Q: The target is an N-acetyltransferase from Micrococcales, and the binder is a nanobody, numbered sequentially from its first residue.
Target sequence: MSEVLVNGEVPIVRDDAENNRYVIEAGSDRLGLIDYRLRGENIALIHTEVDKSKSVPGLARLLVTEALADARARGLGVLPYCPYVLHTIDRNREDFLDLVPEGRRAEFKLD
Starting nanobody, the first reference: DVQLVESGGGVVQPGGSLRLSCVASGYTSSILSMGWYRQAPGKEREKVAHILNDGRTYYADSAKGRFTISRDESKNTVYLQMNSLRPEDTAAYYCRAITSYSKGSYWGQGTLVTVSS

Backbone model:
């Protein structure tokens, strides 16, 4: 897969826990975010934004897939309220469906 | 496979301290994170603390300020230092490992912590 670059830099996704969001950055530039809320043993991914003026192909997918990888490492279930996150999980069920708690999958039409 | 063995549980008076250990063996290079969970009789198992391979730690609200998760340099042993223990901390404490190659997780058999006067 081609590397995602913004102004020649590889973007980094990190957990901005103080503000309850994952952010994607290249150098000092904030490129996008996913707002979340922790709910017990789950993380609700609420809203995804990408700065249109700085977006490149693959940026939003990188943000979402890295956020899902982080949730897995933390042992969190994922509640995909954000339509983009939901779509990503639905199109890649073999990779991500196990993150969605079994009892909540029907709510998201992932059963 | 990953195997987990907990130790360090026991009986302690309120205000006391215990240090739990969890030793991982087997395919430990696949471990992404390790953590401690607890289950009191009649209650659901709940997360207490978790440490990721990159060193980040996360704590339940009930544990913050009193419990500290850490690991040795090999990253195969994790510890839970429990200070200022209260009767409501009485539970079976379980070690959990999350791996890169399995969608499930691995659990230890548990170690019992009893806090009573």
């Amino acid at each position: 897969m081609s590397e995602v670059l913004v102004n020649g830099e590889v973007p980094i996704v990190r957990d901005d826990a103080e503000n309850n969001r994952y952010v994607i950055e290249a150098g000092s530039d904030r490129l996008g975010l996913i707002d979340y809320r922790l709910r017990g043993e789950n993380i609700a991914l609420i809203h995804t934004e990408v700065d249109k003026s700085k977006s490149v192909p693959g940026l939003a997918r990188l943000l979402v897939t890295e956020a899902l990888a982080d949730a897995r490492a933390r042992g969190l279930g994922v509640l995909p309220y954000c339509p983009y996150v939901l779509h990503t999980i639905d199109r890649n069920r073999e990779d991500f469906l196990d993150l969605v708690p079994e009892g909540r999958r029907a709510e998201f039409k992932l059963d | 496979d990953v195997q987990l063995v907990e130790s360090g549980g026991g009986v302690v008076q309120p205000g006391g301290s215990l240090r739990l250990s969890c030793v991982a063996s087997g395919y430990t290079s696949s471990i992404l994170s390790m953590g401690w969970y607890r289950q009191a009789p009649g209650k659901e198992r709940e997360k207490v603390a978790h440490i990721l391979n990159d060193g980040r730690t996360y704590y339940a609200d009930s544990a913050k300020g009193r419990f500290t998760i850490s690991r040795d340099e090999s990253k195969n042993t994790v510890y839970l230092q429990m200070n200022s223990l209260r009767p409501e901390d009485t539970a079976a404490y379980y070690c959990r490992a999350i791996t890169s190659y399995s969608k499930g997780s691995y659990w230890g058999q548990g170690t019992l912590v009893t806090v009573s006067s």
Everything here, structures and outcomes alike, is computed from a model's own scoring of the interface; nothing has been measured. Does the double mutation L52V and Y58R, both in CDR2, leave binding unchanged?

A: No, binding is predicted to go down, so the reference stays. Leu52 packs on the target's Ala73 and Arg74; Val52 keeps only Arg74. Tyr58 also lies on Arg74, whereas Arg58 makes only slight contact with Glu41 and Leu76. The binder's Lys47 loses its hydrogen bond to the backbone of Arg74. A likely reason is that Arg58 brings positive charge to a patch that already holds the target's Arg74.

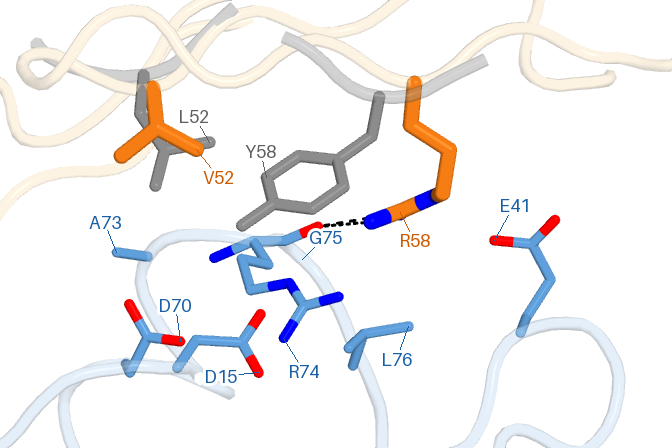
L52V and Y58R near the target's Asp70, Ala73 and Arg74, with the old side chains gray, the new ones orange and the target's residues blue. These views use one predicted model apiece and draw its polar contacts as dashes; the text follows the consensus of the predictions, so the two can differ.

Q: Does combining L32I and S33G in CDR1 with S100R in CDR3 reduce binding to the target?

A: No, it is predicted to increase it, and this mutant becomes the reference. Ile32 packs on the target's Ala69 and Ala73, where Leu32 made little contact. Gly33 gives up Ser33's hydrogen bond to the backbone of Ala73. Ser100 had no steady contact, but Arg100 forms a salt bridge with Glu66, packs on Ala69 and hydrogen-bonds through its own backbone to Arg72. The pose also shifts, and Lys103 loses its contacts with Glu94 and Asp98. Arg100's charge opposite Glu66 may help, though the three mutations are not separated.

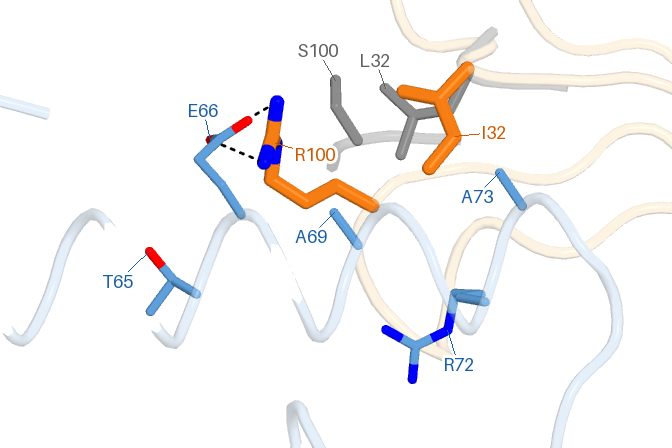
S100R and L32I near the target's Glu66, Ala69 and Ala73, with the old binder laid onto the new pose.

Q: Does the CDR3 triple mutation I98P, R100Q and Y101H render the binder less effective at binding the target?

A: Yes, much less effective by prediction; the reference is kept. Pro98 still packs on the target's Arg72 and Ala73, as Ile98 does. Gln100 keeps Ala69 and the backbone bond to Arg72 but loses the salt bridge with Glu66. His101 hydrogen-bonds to Asp95 but no longer reaches Phe96, which Tyr101 covers. The probable cost is at 100, since neutral glutamine cannot pair with Glu66 as arginine does.

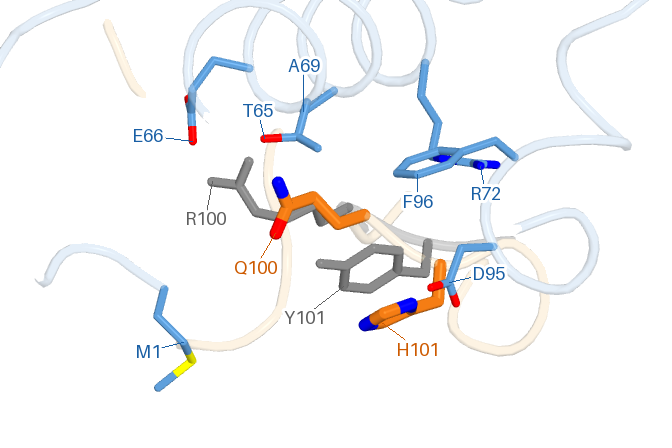
R100Q and Y101H near the target's Glu66, Asp95 and Phe96.

Q: If we introduced R56K in CDR2 and R100N in CDR3, should we expect the binder to improve?

A: No, a steep decline is expected, and the reference does not change. Arg56 forms salt bridges with the target's Asp15 and Asp70, though it also sits near the like-charged Arg74. Arg100 holds Glu66, Ala69 and Arg72. The mutant's predicted pose is too uncertain to read new contacts from. Lysine at least keeps the charge at 56, while Asn100 is short and neutral, so losing the Glu66 pairing is the more obvious suspect.

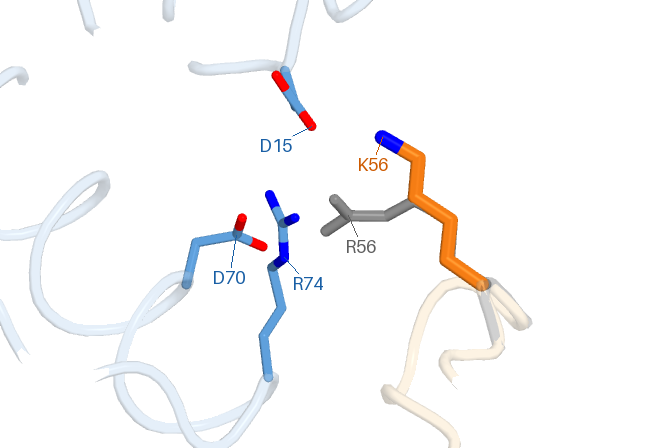
R56K near the target's Asp15, Asp70 and Arg74, with the mutant laid onto the earlier pose.

Q: Predict the outcome of I98T and S102G, both in CDR3, on complex formation with the target.

A: Complex formation is predicted to be about as favourable as before, so the reference stands. Thr98 packs on the target's Arg72 and Ala73 just as Ile98 does. Gly102 loses Ser102's hydrogen bond to the backbone of Glu94 and its packing on Asp98. Arg100 also lets go of Ala69 and Arg72, while Arg96 gains a hydrogen bond to the backbone of Arg72 and Lys47 packs on Gly75. These gains may offset the losses, but the contacts do not settle it.

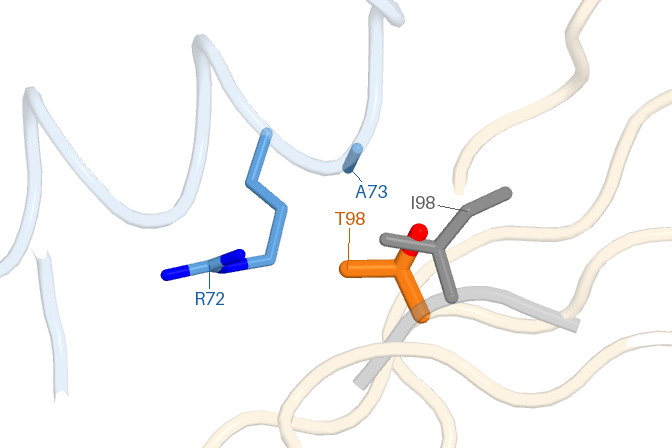
I98T near the target's Arg72 and Ala73.

Q: Is this binder a worse binder after I32D in CDR1 with L52K and Y58E in CDR2 than the reference is?

A: Yes, it is predicted to bind far worse, and the reference is retained. Ile32 packs on the target's Ala69 and Ala73, Leu52 on Ala73 and Arg74, and Tyr58 on Arg74. No trustworthy pose emerges for the mutant, so its own contacts are unknown. The likely problem is that three charged side chains replace two greasy ones and an aromatic one, on a surface that offers alanines to pack against.

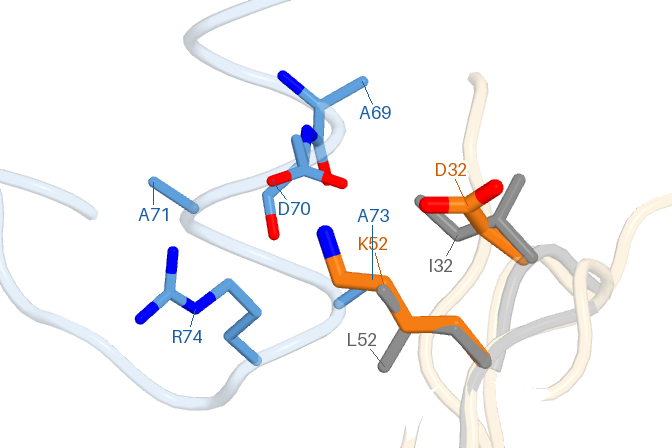
L52K and I32D near the target's Ala69, Ala73 and Arg74, with the mutant laid onto the earlier pose.

Q: Does S102Y with K103R, neighbours in CDR3, leave binding unchanged?

A: No, binding is predicted to go up, and this mutant is the new reference. Ser102 hydrogen-bonds to the backbone of the target's Glu94 and packs on Asp98. Tyr102 instead pairs backbone to backbone with Asp95 and packs on both Asp95 and Asp98. Lys103's salt bridge with Glu94 gives way to one between Arg103 and Asp95. His50 gains a hydrogen bond to the backbone of Gly75. Tyrosine's larger surface may contribute, but the two mutations are not isolated.

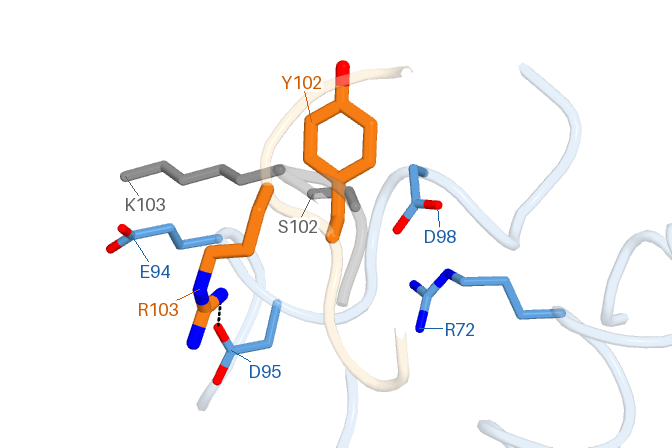
S102Y and K103R near the target's Glu94, Asp95 and Asp98.

Q: Does the CDR3 triple mutation T99G, Y101T and R103K reduce binding to the target?

A: No, it is predicted to increase it, so the reference moves to this mutant. Gly99 grazes the target's Arg72 much as Thr99 did. Thr101 still packs on Asp95 and Phe96, despite being smaller than tyrosine. Lys103 trades the salt bridge with Asp95 for one with Glu94, which it also packs against. His50 now packs on Ala73, while Arg96 comes close to the like-charged Arg72. Contacts this similar do not explain the gain.

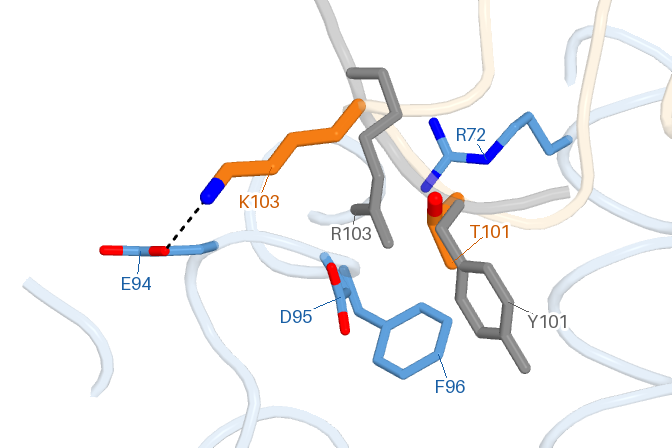
Y101T and R103K near the target's Glu94, Asp95 and Phe96.

Q: Does I32L in CDR1 with K103R in CDR3 render the binder less effective at binding the target?

A: No, it is predicted to be more effective, and it becomes the reference. Leu32 packs on the target's Ala69 and Ala73, as Ile32 did. Arg103 keeps Lys103's packing and salt bridge with Glu94 and adds a salt bridge with Asp95. Elsewhere there are losses: His50 leaves Ala73, Leu52 leaves Arg74 and Arg56 loses Asp70. Arg103's pairing with two acids is a plausible source of the gain, though not a proven one.

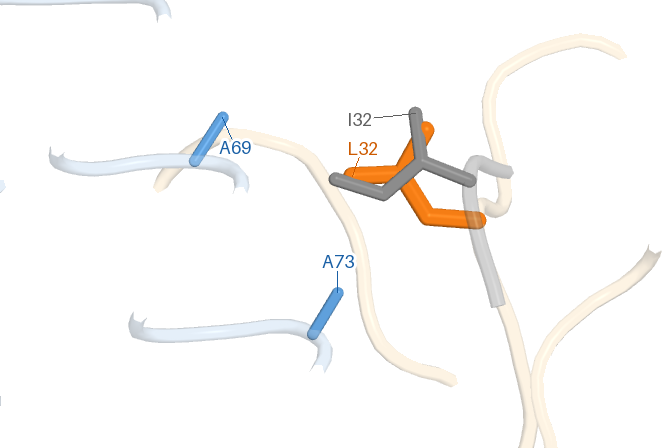
I32L near the target's Ala69 and Ala73.

Q: If we introduced Y58F in CDR2 and Y102V in CDR3, should we expect the binder to improve?

A: No, expect a large decline; the reference remains. Phe58 still packs on the target's Arg74. Val102 keeps the backbone pairing with Asp95 and the packing on Asp95 and Asp98, and Arg56 even regains its salt bridge with Asp70. The listed contacts therefore do not account for the drop. Valine is smaller than tyrosine and not aromatic, so it may cover those residues less fully.

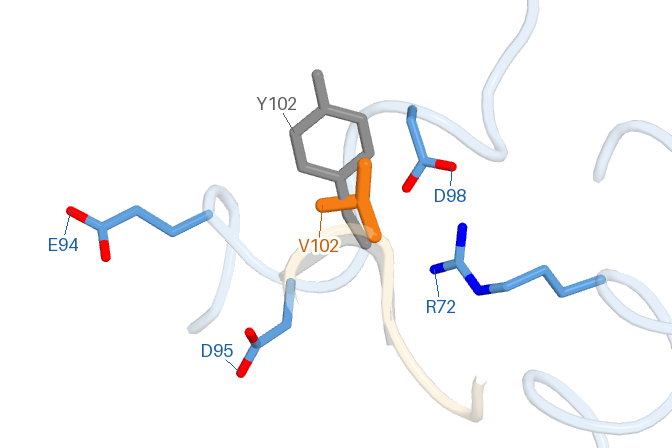
Y102V near the target's Glu94, Asp95 and Asp98.

Q: Predict the outcome of L52R in CDR2 with Y102D and S105V in CDR3 on complex formation with the target.

A: Complex formation is predicted to be strongly disfavoured, and the reference holds its place. Leu52 packs on the target's Ala73, Tyr102 engages Asp95 and Asp98, and Ser105 only brushes Arg72. The mutant has no dependable pose to compare. Arg52 is a reasonable suspect, because it replaces a greasy side chain with a positive charge in the neighbourhood of Arg74.

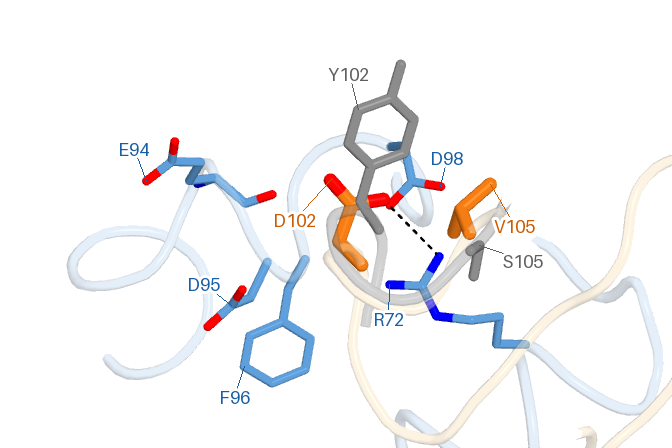
Y102D and S105V near the target's Arg72, Asp95 and Asp98.

Q: Is this binder a worse binder after I98L and Y102V, both in CDR3, than the reference is?

A: Yes, it is predicted to bind much worse, so the reference is unchanged. Ile98 packs on the target's Arg72; Leu98 loses that and makes only faint contact with Ala73. Val102 again keeps every listed contact of Tyr102. The lost packing at 98 may matter, as may valine's smaller size at 102, and this mutant cannot separate them.

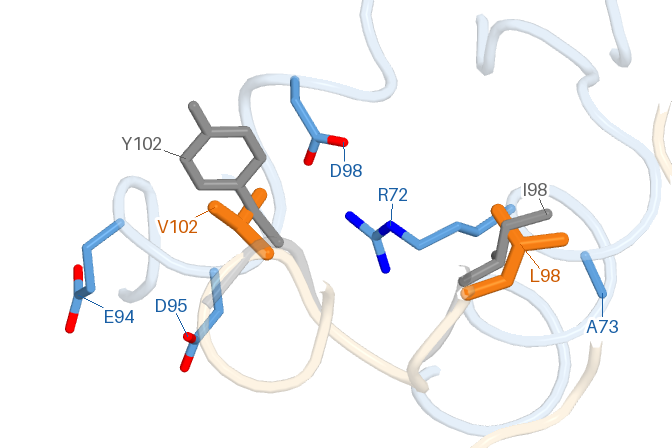
Y102V and I98L near the target's Arg72, Asp95 and Asp98.

Q: Does the CDR3 triple mutation I98Y, T101Q and Y102E leave binding unchanged?

A: No, binding is predicted to fall sharply, and the reference stays put. Tyr98 packs on the target's Arg72 and adds Ala73, while Gln101 keeps Asp95 and Phe96. Glu102 retains the backbone pairing with Asp95 but packs only on Asp98, whose negative charge it shares. Arg56 gains salt bridges with Asp15 and Asp70, yet Leu32 loses both Ala69 and Ala73. That lost greasy packing is one likely cause.

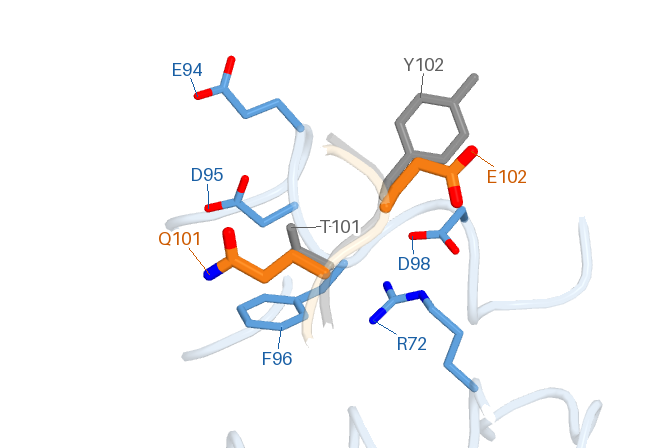
Y102E and T101Q near the target's Asp95, Phe96 and Asp98.

Q: Does Y58M in CDR2 with Y102D in CDR3 reduce binding to the target?

A: No, binding is predicted to hold at about the same level, and the reference is not replaced. Met58 still packs on the target's Arg74. Asp102 keeps Tyr102's contacts with Asp95 and Asp98, although it now sits close to Asp98 with the same charge. Lys47 loses its hydrogen bond to the backbone of Arg74. Methionine is probably large and greasy enough to stand in for Tyr58; why Asp102 is tolerated is unclear.

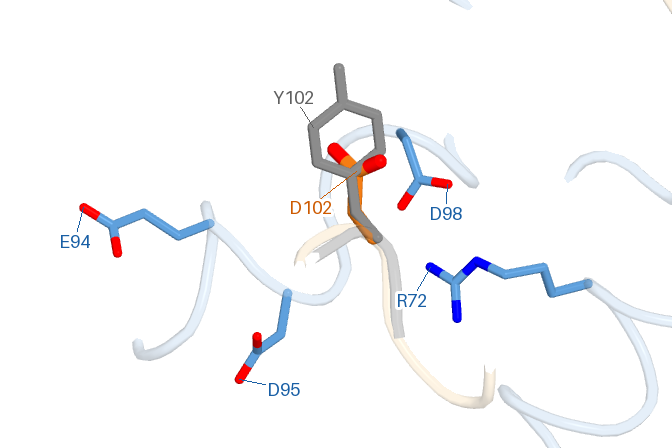
Y102D near the target's Glu94, Asp95 and Asp98.

Q: Does the CDR3 triple mutation I98L, G99S and R100A render the binder less effective at binding the target?

A: Yes, far less effective by prediction; the reference carries on. Ile98 packs on the target's Arg72, Gly99 barely meets it, and Arg100 holds Glu66, Ala69 and Arg72. The mutant's pose is too unsure to give contacts. The clearest likely loss is at 100, where alanine is too short and uncharged to form a salt bridge with Glu66.

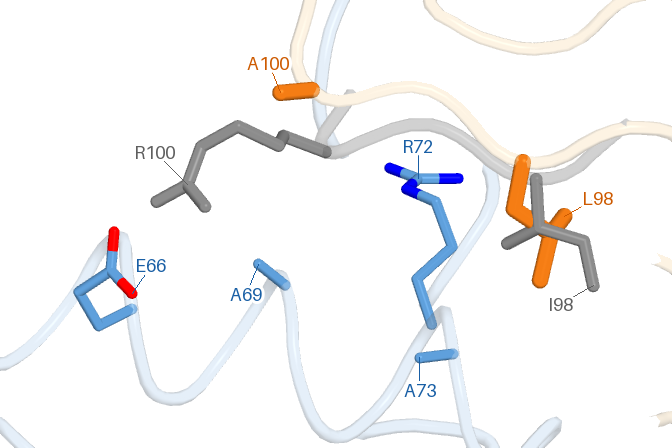
R100A and I98L near the target's Glu66, Ala69 and Arg72, with the mutant laid onto the earlier pose.

Q: If we introduced Y58S in CDR2 and T101S in CDR3, should we expect the binder to improve?

A: No, expect a decline, with the reference kept. Ser58 swaps Tyr58's packing on the target's Arg74 for a hydrogen bond to that residue's backbone. Ser101 still packs on Asp95 but loses Phe96, and Arg100 loses its backbone bond to Arg72. Serine is smaller than either side chain it replaces, so reduced packing is the likely reason.

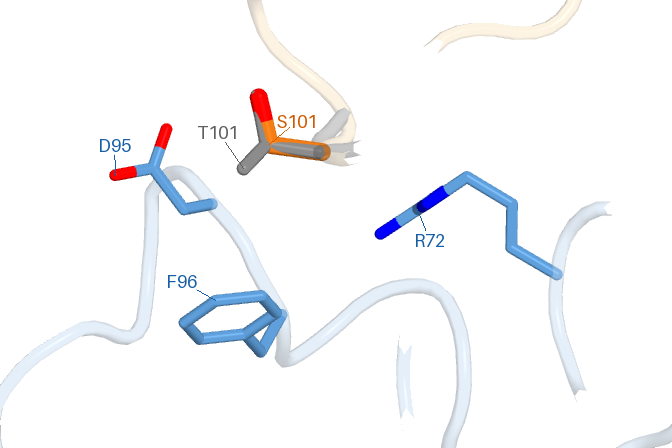
T101S near the target's Asp95 and Phe96.

Q: Predict the outcome of T101S and R103Y, both in CDR3, on complex formation with the target.

A: Complex formation is predicted to be strongly disfavoured, and the reference is kept. Ser101 again loses the target's Phe96. Tyr103 packs on Glu94 but has neither of Arg103's salt bridges, with Glu94 and Asp95. Tyr102 also leaves Asp95. New salt bridges from Lys47 to Glu41 and from Arg56 to Asp70 do not make up for this. Replacing a positive side chain with a neutral one beside two acids is the likely main cost.

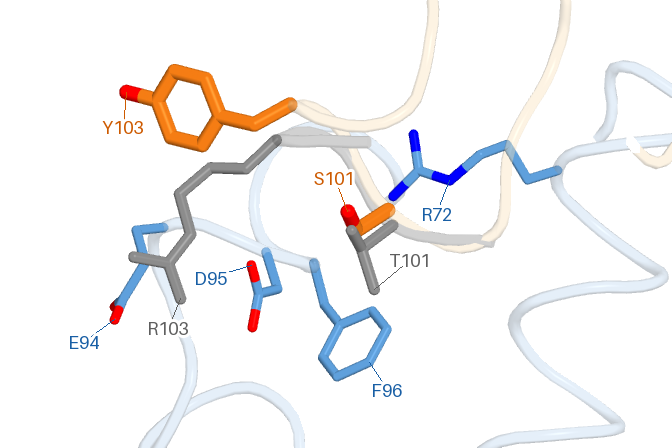
T101S and R103Y near the target's Glu94, Asp95 and Phe96.

Q: Which design is the best overall, and how does it differ from the start?

A: It is the mutant that brought in I32L and K103R, predicted to bind far better than the start. It differs by S33G, T99G, S100R, Y101T, S102Y and K103R; position 32 is back to leucine.
Best design: DVQLVESGGGVVQPGGSLRLSCVASGYTSSILGMGWYRQAPGKEREKVAHILNDGRTYYADSAKGRFTISRDESKNTVYLQMNSLRPEDTAAYYCRAIGRTYRGSYWGQGTLVTVSS

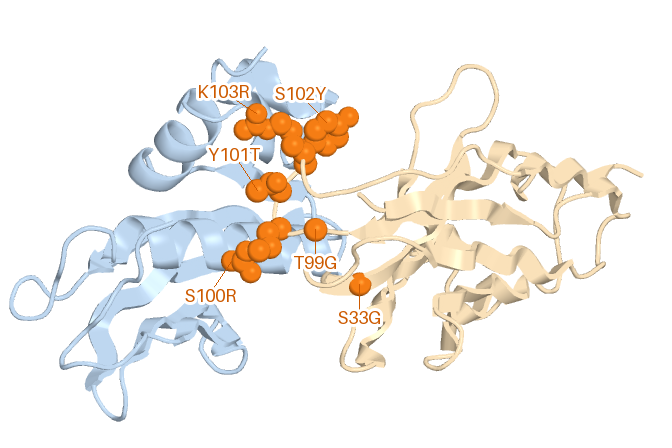
The whole final complex, with the target pale blue, the binder pale orange and the side chains that differ from the start shown as orange spheres.

Q: What does this target want from a binder?

A: The predictions favor positive charge in CDR3 facing the target's acids. Arg100 pairs with Glu66, and every mutant replacing it fell far, though always with other mutations present. Position 103 should be lysine or arginine, to meet Glu94 and Asp95.

Around Ala69, Ala73 and Arg74, they favor greasy or aromatic side chains: leucine or isoleucine at 32, leucine at 52, and tyrosine or perhaps methionine at 58. Charge at 32 or 52 appeared only in mutants that fell far, and arginine or serine at 58 only in weaker ones.

Isoleucine at 98 is the safe choice against Arg72; threonine was tolerated once, in an earlier reference. Threonine at 101 covers Asp95 and Phe96, while serine loses Phe96. Tyrosine suits 102. Both valine mutants there fell far, but aspartate gave mixed results, so that lesson is less firm. Lys47 and His50 add hydrogen bonds to the target's backbone, but neither was ever varied, so their importance is untested.